Client: The target is a carrier domain-containing protein from Methylogaea oryzae: MKEEILAKVAEYIINAGDLKLKPEEVTENLSLKDDLDLDSVGSLTAIMDLEEHYDIVVEDKQLLGLQTVGDVVALIESGLAAKS

The starting minibinder is: SNKTPAEKAEIQKKADKIKDLVLKLLKEGTPIPEAAELLRKELEKEGVPEKVIDIFVRHAKLAFFIFKSGSGIPAETVARKAGKFLAQQLIKQ

Co-folded model of the target and the binder:
């Protein structure tokens, strides 16, 4: 379910960036860099942790181009769809 | 997984060694393929499981690429995050 994916994505983003946010404050429209102050290495870390958590395959170029929380959610959804 | 305090301390020592190596390689401008090989060798010396080595080296190559592409992220920040990532991967084992 998309809401469960969003909650998990928020958890991993907060951890990767050492952010002082509650998970419910992380919405899909937020920019990783501009709204969450998460640098590209932090984004990389969060997404690779999510890749392992969901046991999906994410290609390197997909890891480097994401801009919003919603982009990350969509990436996870796509990876889950591909493995079923 | 359930790690004892002694196991967590050993994991943190390994992660700190790798963080220091990452920092050195970033500051020296080491080419990505060479940096990846040096990191793999050091991880093997530390007894890191092969699966974790593969995961970490992939992260490091991409982090180096981001750093070299002019991201503005300090080398110290990249190295610290790499060390944190490694420690977390080892704790999961």
């Amino acid at each position: 379910m998309k809401e469960e994916i969003l909650a998990k994505v928020a958890e991993y983003i907060i951890n990767a960036g050492d952010l002082k946010l509650k998970p419910e404050e992380v919405t899909e429209n937020l920019s990783l860099k501009d709204d969450l102050d998460l640098d590209s290495v932090g984004s990389l870390t969060a997404i690779m942790d999510l890749e392992e958590h969901y046991d999906i395959v994410v290609e390197d170029k997909q890891l480097l181009g994401l801009q919003t929380v919603g982009d990350v959610v969509a990436l996870i959804e796509s990876g889950l769809a591909a493995k079923s | 997984s359930n790690k004892t305090p002694a196991e967590k301390a050993e994991i943190q020592k390994k992660a700190d060694k790798i963080k220091d190596l990452v920092l050195k390689l970033l500051k020296e401008g080491t080419p990505i393929p060479e940096a990846a090989e040096l990191l793999r060798k050091e991880l093997e010396k530390e007894g890191v499981p092969e699966k974790v080595i593969d995961i970490f080296v992939r992260h490091a190559k991409l982090a180096f690429f981001i750093f070299k592409s002019g991201s503005g992220i300090p080398a110290e920040t990249v190295a610290r995050k790499a060390g944190k990532f490694l420690a977390q991967q080892l704790i999961k084992q």

Consultant: Every structure and outcome here is a computed prediction, with no binding measurements behind it.

Client: The first mutant combines Arg58Thr, Lys81Asn and Gln88His in the binder. What do the original residues touch?

Consultant: Arg58 forms salt bridges with the target's Glu51 and Asp60. Lys81 pairs with its Asp39, while Gln88 only grazes Asn15 and Asp49. The mutant is a far poorer predicted binder, with no reliable placement on the target. Removing positive charges from an acidic interface is a plausible cause, though the substitutions cannot be judged separately.

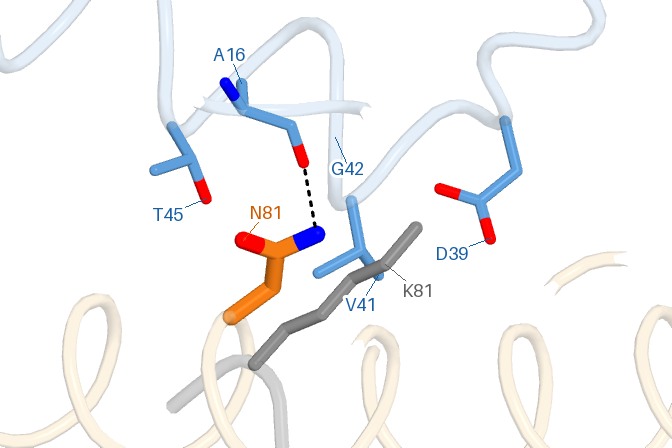
Lys81Asn near the target's Asp39, Val41 and Gly42, with the old side chain gray, the new one orange and target residues blue. Dashes in these pictures mark polar contacts in a single prediction; the text follows the consensus of the predictions, so the two can differ.

Client: What about His59Gln, Leu62Ser and Phe65Trp, all in helix 3?

Consultant: His59 lies against the target's Leu44, Thr45 and Met48, hydrogen bonding to Thr45. Leu62 meets its Leu44 and Asp60, and Phe65 its Leu64. This mutant comes out far behind in the prediction, and its docking is uncertain. Glutamine and serine probably cover this nonpolar patch poorly, but the bulky tryptophan could also contribute.

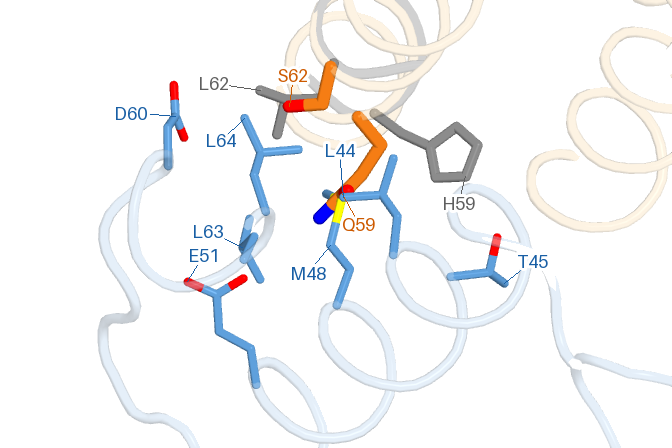
His59Gln and Leu62Ser, laid onto the earlier design's pose, near the target's Leu44, Thr45 and Met48.

Client: And Ile55Ser with Arg58Met and Phe85Leu?

Consultant: Ile55 brushes the target's Met48 and Glu52, Arg58 has its salt bridges, and Phe85 rests on the target's Thr45, Met48 and Asp49. The combination is predicted to impair binding severely, and no dependable complex emerges. Methionine keeps much of arginine's length but has no charge, and the other substitutions shrink nonpolar side chains. Any of these could matter.

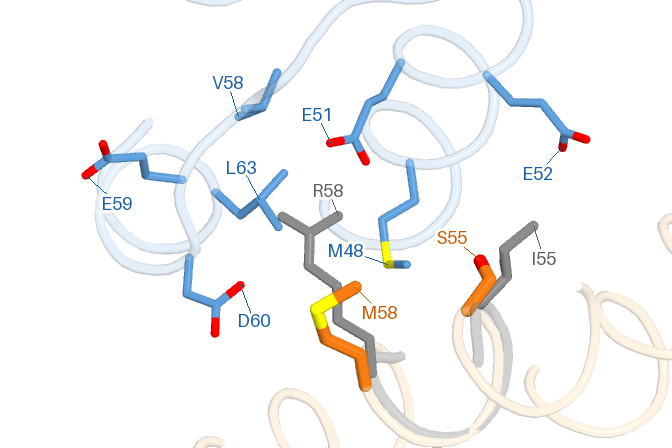
Arg58Met and Ile55Ser, laid onto the earlier design's pose, near the target's Met48, Glu51 and Asp60.

Client: How does Phe85Ile do alone?

Consultant: It replaces the ring lying across the target's Thr45, Met48 and Asp49. The mutant is less likely to bind, by the model, and its position is unresolved. Isoleucine is also hydrophobic, so the ring's reach and flat shape probably count.

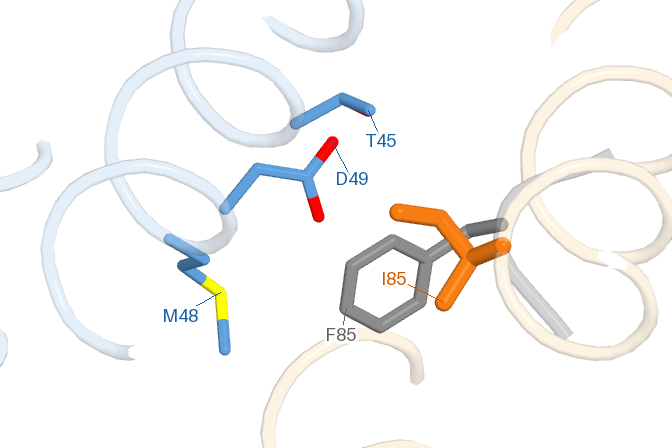
Phe85Ile beside the target's Thr45, Met48 and Asp49.

Client: What happens with Ile66Lys?

Consultant: Ile66 nestles among the target's Ser40, Val41 and Leu64. Lysine makes a much poorer predicted binder, without a trustworthy pose. Although the target is acidic overall, this spot offers no acidic partner, so burying a charge here is probably costly.

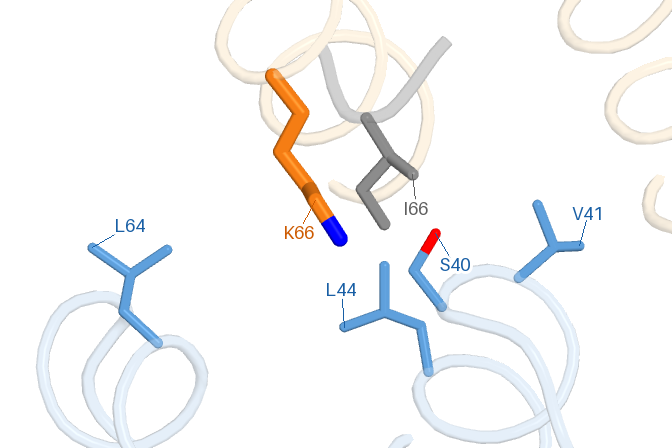
Ile66Lys among the target's Ser40, Val41, Leu44 and Leu64.

Client: Suppose we combine Arg58Tyr and Thr77Pro.

Consultant: Besides its salt bridges, Arg58 leans on the target's Met48 and hydrogen bonds to the backbone of its Val58. Thr77 just skims the target's Asp39. The pair falls far behind in the prediction, with no settled binding arrangement. Tyrosine cannot form salt bridges, and proline may disturb helix 4. The starting design remains the incumbent.

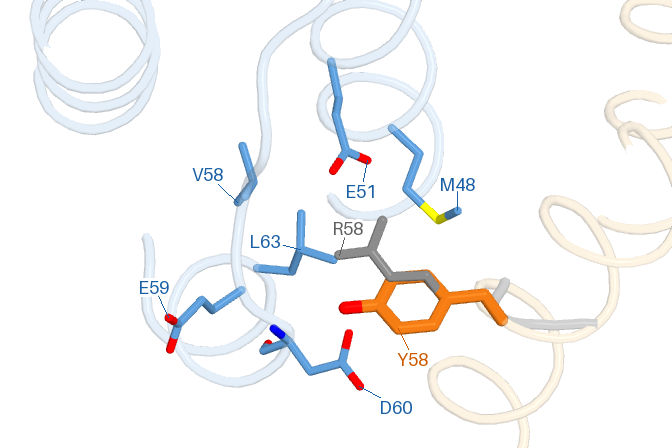
Arg58Tyr, laid onto the earlier design's pose, near the target's Glu51, Val58 and Asp60.

Client: What does Gln89Arg do?

Consultant: Gln89, in helix 4, hydrogen bonds to the target's Asp49 and Glu52. The mutant is a far better predicted binder and becomes the incumbent. Arg89 forms salt bridges with both acids and hydrogen bonds to the backbone of the target's Met48. A long, positive side chain seems to suit these neighboring carboxylates, even though the binder's Lys92 loses its pairing with Glu52 and Phe85 its contact with Asp49.

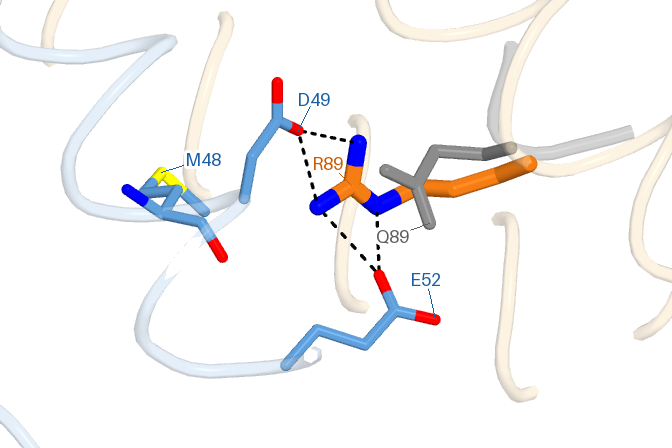
Gln89Arg beside the target's Met48, Asp49 and Glu52.

Client: And Lys92His on that background?

Consultant: Lys92 now has no persistent partner on the target. Predicted binding is essentially unchanged, so the incumbent keeps lysine. Histidine finds no partner either, which suggests that little depends on this position here.

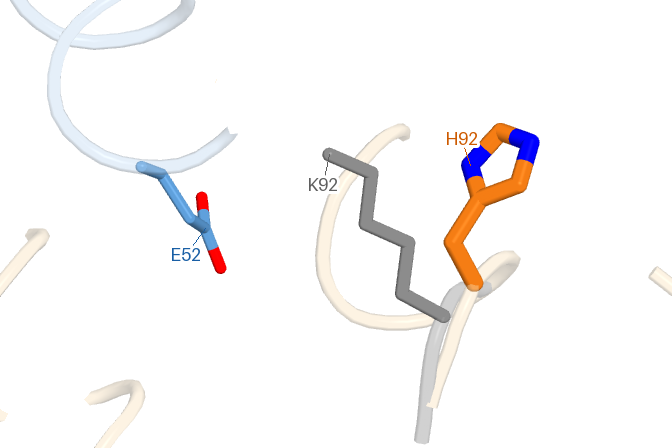
Lys92His near the target's Glu52.

Client: How about Arg58Glu, Ala63Val and Arg80Leu?

Consultant: Arg58 pairs with the target's Glu51 and Asp60, Ala63 sits against its Val41, and Arg80 pairs with its Asp18. By the model, this mutant is far less likely to bind, and it cannot be placed with confidence. Glutamate would face like charges, valine might crowd Val41, and leucine cannot pair with an acid. Their shares are unknown.

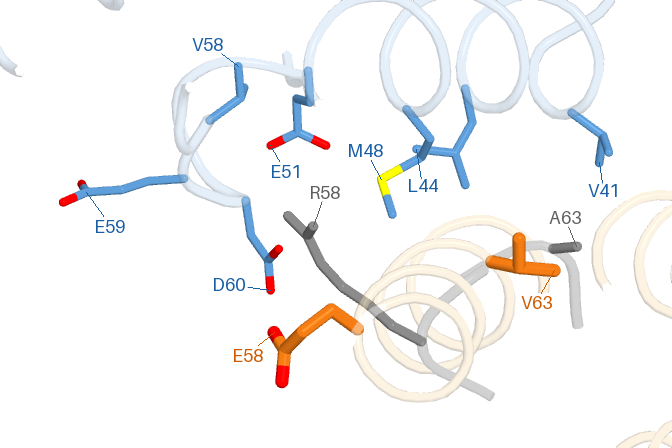
Arg58Glu and Ala63Val near the target's Val41, Glu51 and Asp60.

Client: What comes of His59Phe with Gln88Lys?

Consultant: His59 touches the target's Leu44 and Met48 and hydrogen bonds to its Thr45, while Gln88 hardly reaches its Asn15 and Asp49. The pair is predicted to improve binding, and both are carried forward. Phe59 gives up the hydrogen bond but spreads across Val41, Leu44, Thr45 and Met48. Lys88 forms a salt bridge with Asp49, and the binder's Lys92 regains the target's Glu52. Better nonpolar coverage and added charge pairing could each explain the gain.

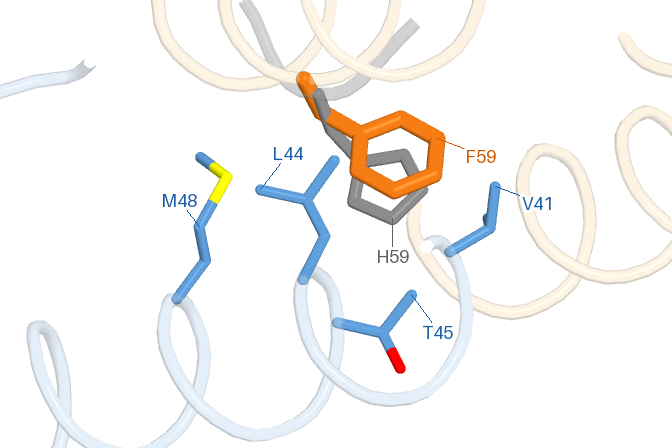
His59Phe against the target's Val41, Leu44, Thr45 and Met48.

Client: Do Lys19Arg and Glu37Ala make a difference?

Consultant: These residues sit in the binder's first two helices, without lasting target contacts. The mutant comes out about level in the prediction and is not kept. The replacements also stay clear of the target, which probably explains the result.

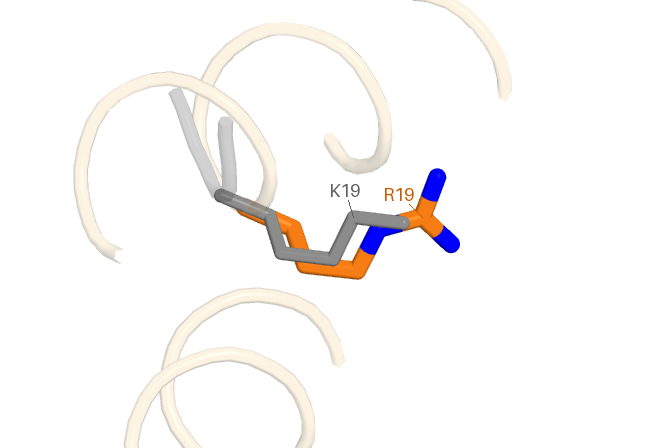
Lys19Arg, with no target residue close enough to be drawn.

Client: What about Leu43Met, Arg80Lys and Lys81His?

Consultant: In the incumbent, neither Leu43 nor Arg80 holds a steady target contact. Lys81 pairs with the target's Asp39 and touches its Val41 and Gly42. This mutant comes out ahead in the prediction and takes over as the incumbent. His81 lies against the same residues, hydrogen bonding to Asp39 and the Gly42 backbone. The binder's Ile73, Val78 and Lys88 gain contacts with the target's Ser40, Val41 and Asn15, respectively, while Lys92 again lets go of Glu52. Met43 and Lys80 stay out of contact, so the compact, polar ring is the likeliest contributor, though it is not tested alone.

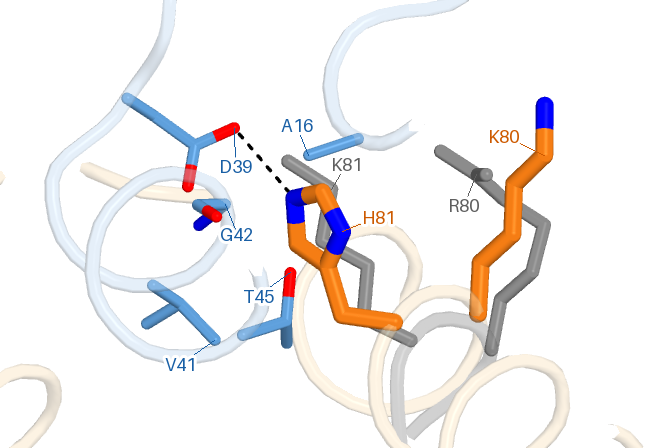
Lys81His and Arg80Lys, with the target's Asp39, Val41 and Gly42.

Client: How does Ile66Tyr with Arg89Asn compare?

Consultant: Ile66 fits against the target's Ser40, Val41 and Leu64, and Arg89 bridges its Asp49 and Glu52. The result is a poorer predicted binder. Tyr66 keeps Ser40 and Leu64 but loses Val41, while the short, neutral Asn89 scarcely reaches the acids. Either loss could be responsible.

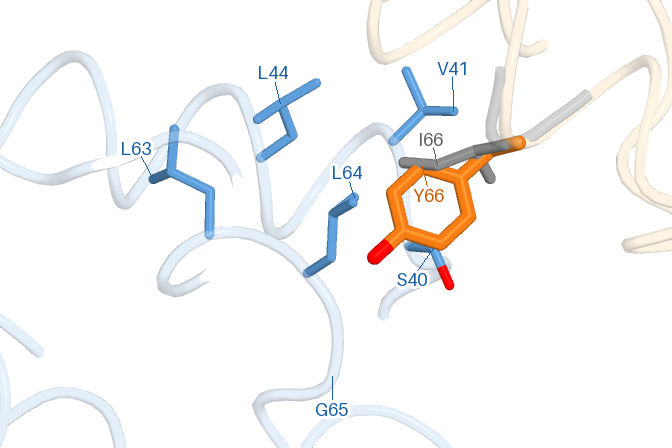
Ile66Tyr near the target's Ser40, Val41 and Leu64.

Client: And Val78Lys, His81Arg and Lys84Leu?

Consultant: Val78 touches the target's Val41, and His81 hydrogen bonds to its Asp39 and Gly42. Lys84 pairs with its Asp18 and hydrogen bonds to its Asn15 backbone. Predicted binding is greatly impaired, leaving the pose in doubt. Plausibly, lysine puts a charge against nonpolar Val41, arginine fits less snugly than histidine, and leucine forfeits the polar links.

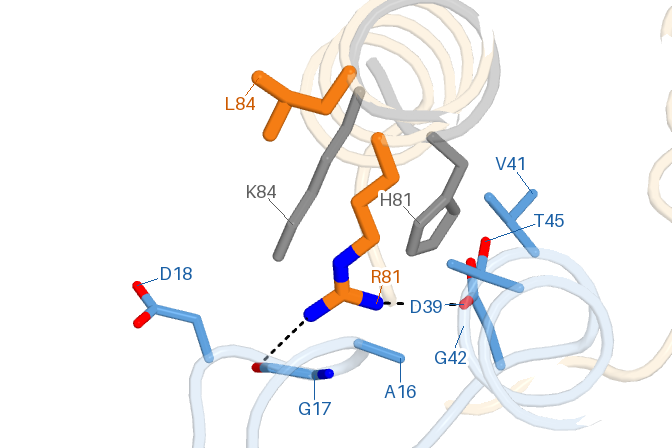
His81Arg and Lys84Leu near the target's Asp18, Asp39 and Gly42.

Client: What if Ala63Ile accompanies Arg89Phe?

Consultant: Ala63 sits against the target's Val41, and Arg89 pairs with its Asp49 and Glu52. The model makes this mutant much less likely to bind. Phe89 touches Glu52 but cannot form salt bridges. Ile63 still meets Val41, yet the binder's Phe59 loses that residue, Ile73 loses the target's Ser40, and His81 loses its hydrogen bond to Asp39. Crowding by isoleucine may add to the cost of the missing charge.

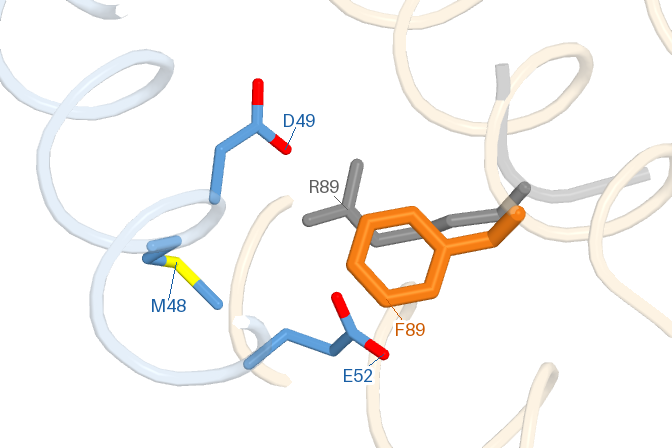
Arg89Phe beside the target's Met48, Asp49 and Glu52.

Client: What about Ile73Asn, in the loop?

Consultant: Ile73 rests against the target's Asp39 and Ser40. The substitution is predicted to impair binding. Asn73 keeps only Asp39, and nearby contacts shift, with the binder's His81 gaining the target's Thr45 but no longer lying against Asp39. Isoleucine's nonpolar bulk may help seat this edge, even against polar residues.

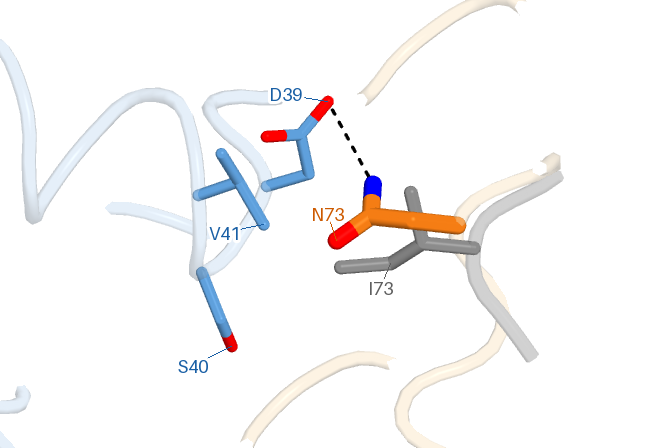
Ile73Asn near the target's Asp39, Ser40 and Val41.

Client: How does Leu62Lys fare?

Consultant: Leu62 contacts the target's Leu44, Asp60 and Leu64. The mutant comes out behind in the prediction. Lys62 forms a salt bridge with Asp60 and a hydrogen bond to the backbone of the target's Val58, but the binder's Arg58 loses those very interactions. Lysine also trades Leu64 for the target's Leu63. It apparently competes with a neighbor for partners that are already taken.

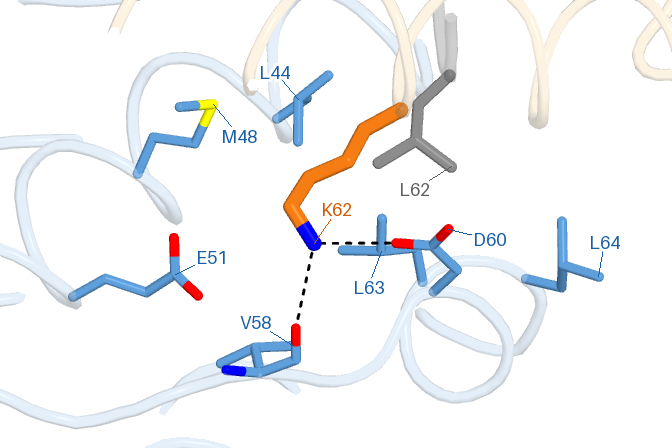
Leu62Lys near the target's Leu44, Val58, Asp60 and Leu64.

Client: And Ala63Ile paired with Arg89Asp?

Consultant: Again, the original residues touch the target's Val41 and its Asp49 and Glu52, respectively. This is a far poorer predicted binder. Asp89 brings a negative charge close to Glu52, and a new salt bridge from the binder's Lys80 to the target's Asp18 does not compensate. The binder's Phe59, Ile73 and His81 lose the same contacts as in the other Ala63Ile mutant, which points to isoleucine for that disturbance, with repulsion a likely further cost.

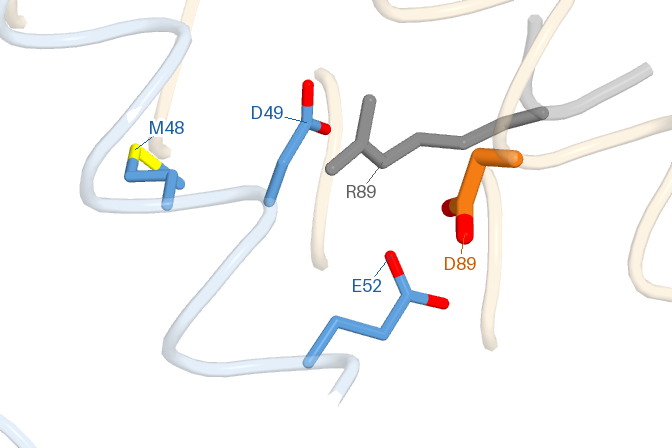
Arg89Asp beside the target's Met48, Asp49 and Glu52.

Client: What do Phe65Leu and Thr77Val do?

Consultant: Phe65 leans on the target's Leu64, and Thr77 skims its Asp39. The mutant is about as likely to bind as the incumbent, by the model, and is not adopted. Leu65 only brushes Leu64, and Val77 remains marginal, so both positions seem peripheral.

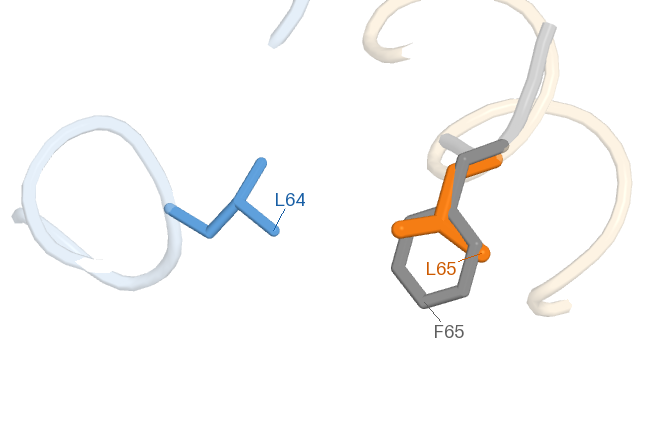
Phe65Leu beside the target's Leu64.

Client: Which design is best overall?

Consultant: The incumbent, carrying Leu43Met, His59Phe, Arg80Lys, Lys81His, Gln88Lys and Gln89Arg. It is a far better predicted binder than the starting design, with a confidently modelled interface.

Its sequence is: SNKTPAEKAEIQKKADKIKDLVLKLLKEGTPIPEAAELLRKEMEKEGVPEKVIDIFVRFAKLAFFIFKSGSGIPAETVAKHAGKFLAKRLIKQ

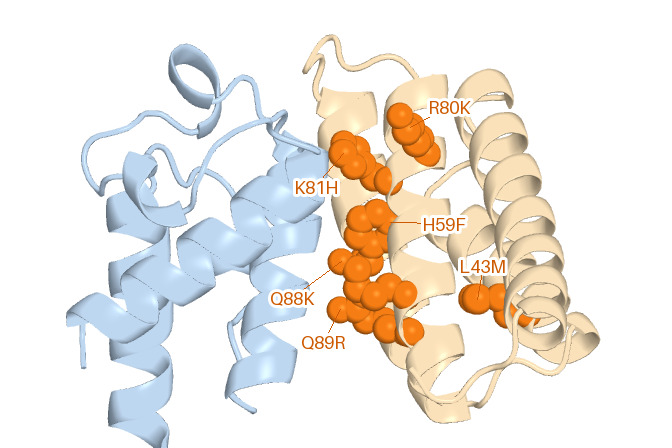
The final complex, with the target pale blue, the binder pale orange and side chains that differ from the start as orange spheres.

Client: So what does this target want from a binder?

Consultant: The predictions favor a nonpolar center with positive charges around it, presented mainly by helices 3 and 4. The binder's Phe59, Leu62, Ile66, Val78 and Phe85 cover the target's Val41, Leu44, Thr45, Met48 and Leu64. Aromatic rings suit positions 59 and 85, aliphatic side chains suit 62, 66 and loop position 73, and 63 probably needs to stay small.

Around that center, the binder's Arg89 meets the target's Asp49 and Glu52, the clearest gain from a single substitution. Arg58 pairs with the target's Glu51 and Asp60, Lys84 with Asp18, and Lys88 with Asp49, while His81 hydrogen bonds to Asp39 and Gly42. Support for these other positions comes from combined substitutions, so it is less direct.

The predictions argue against burying a charge at 66, adding one at 62 that competes with Arg58, replacing the ring at 85 with isoleucine, or putting asparagine at 73. Every mutant that gives up arginine at 58 or 89 also falls behind, so the predictions favor keeping both and avoiding neutral or acidic side chains there.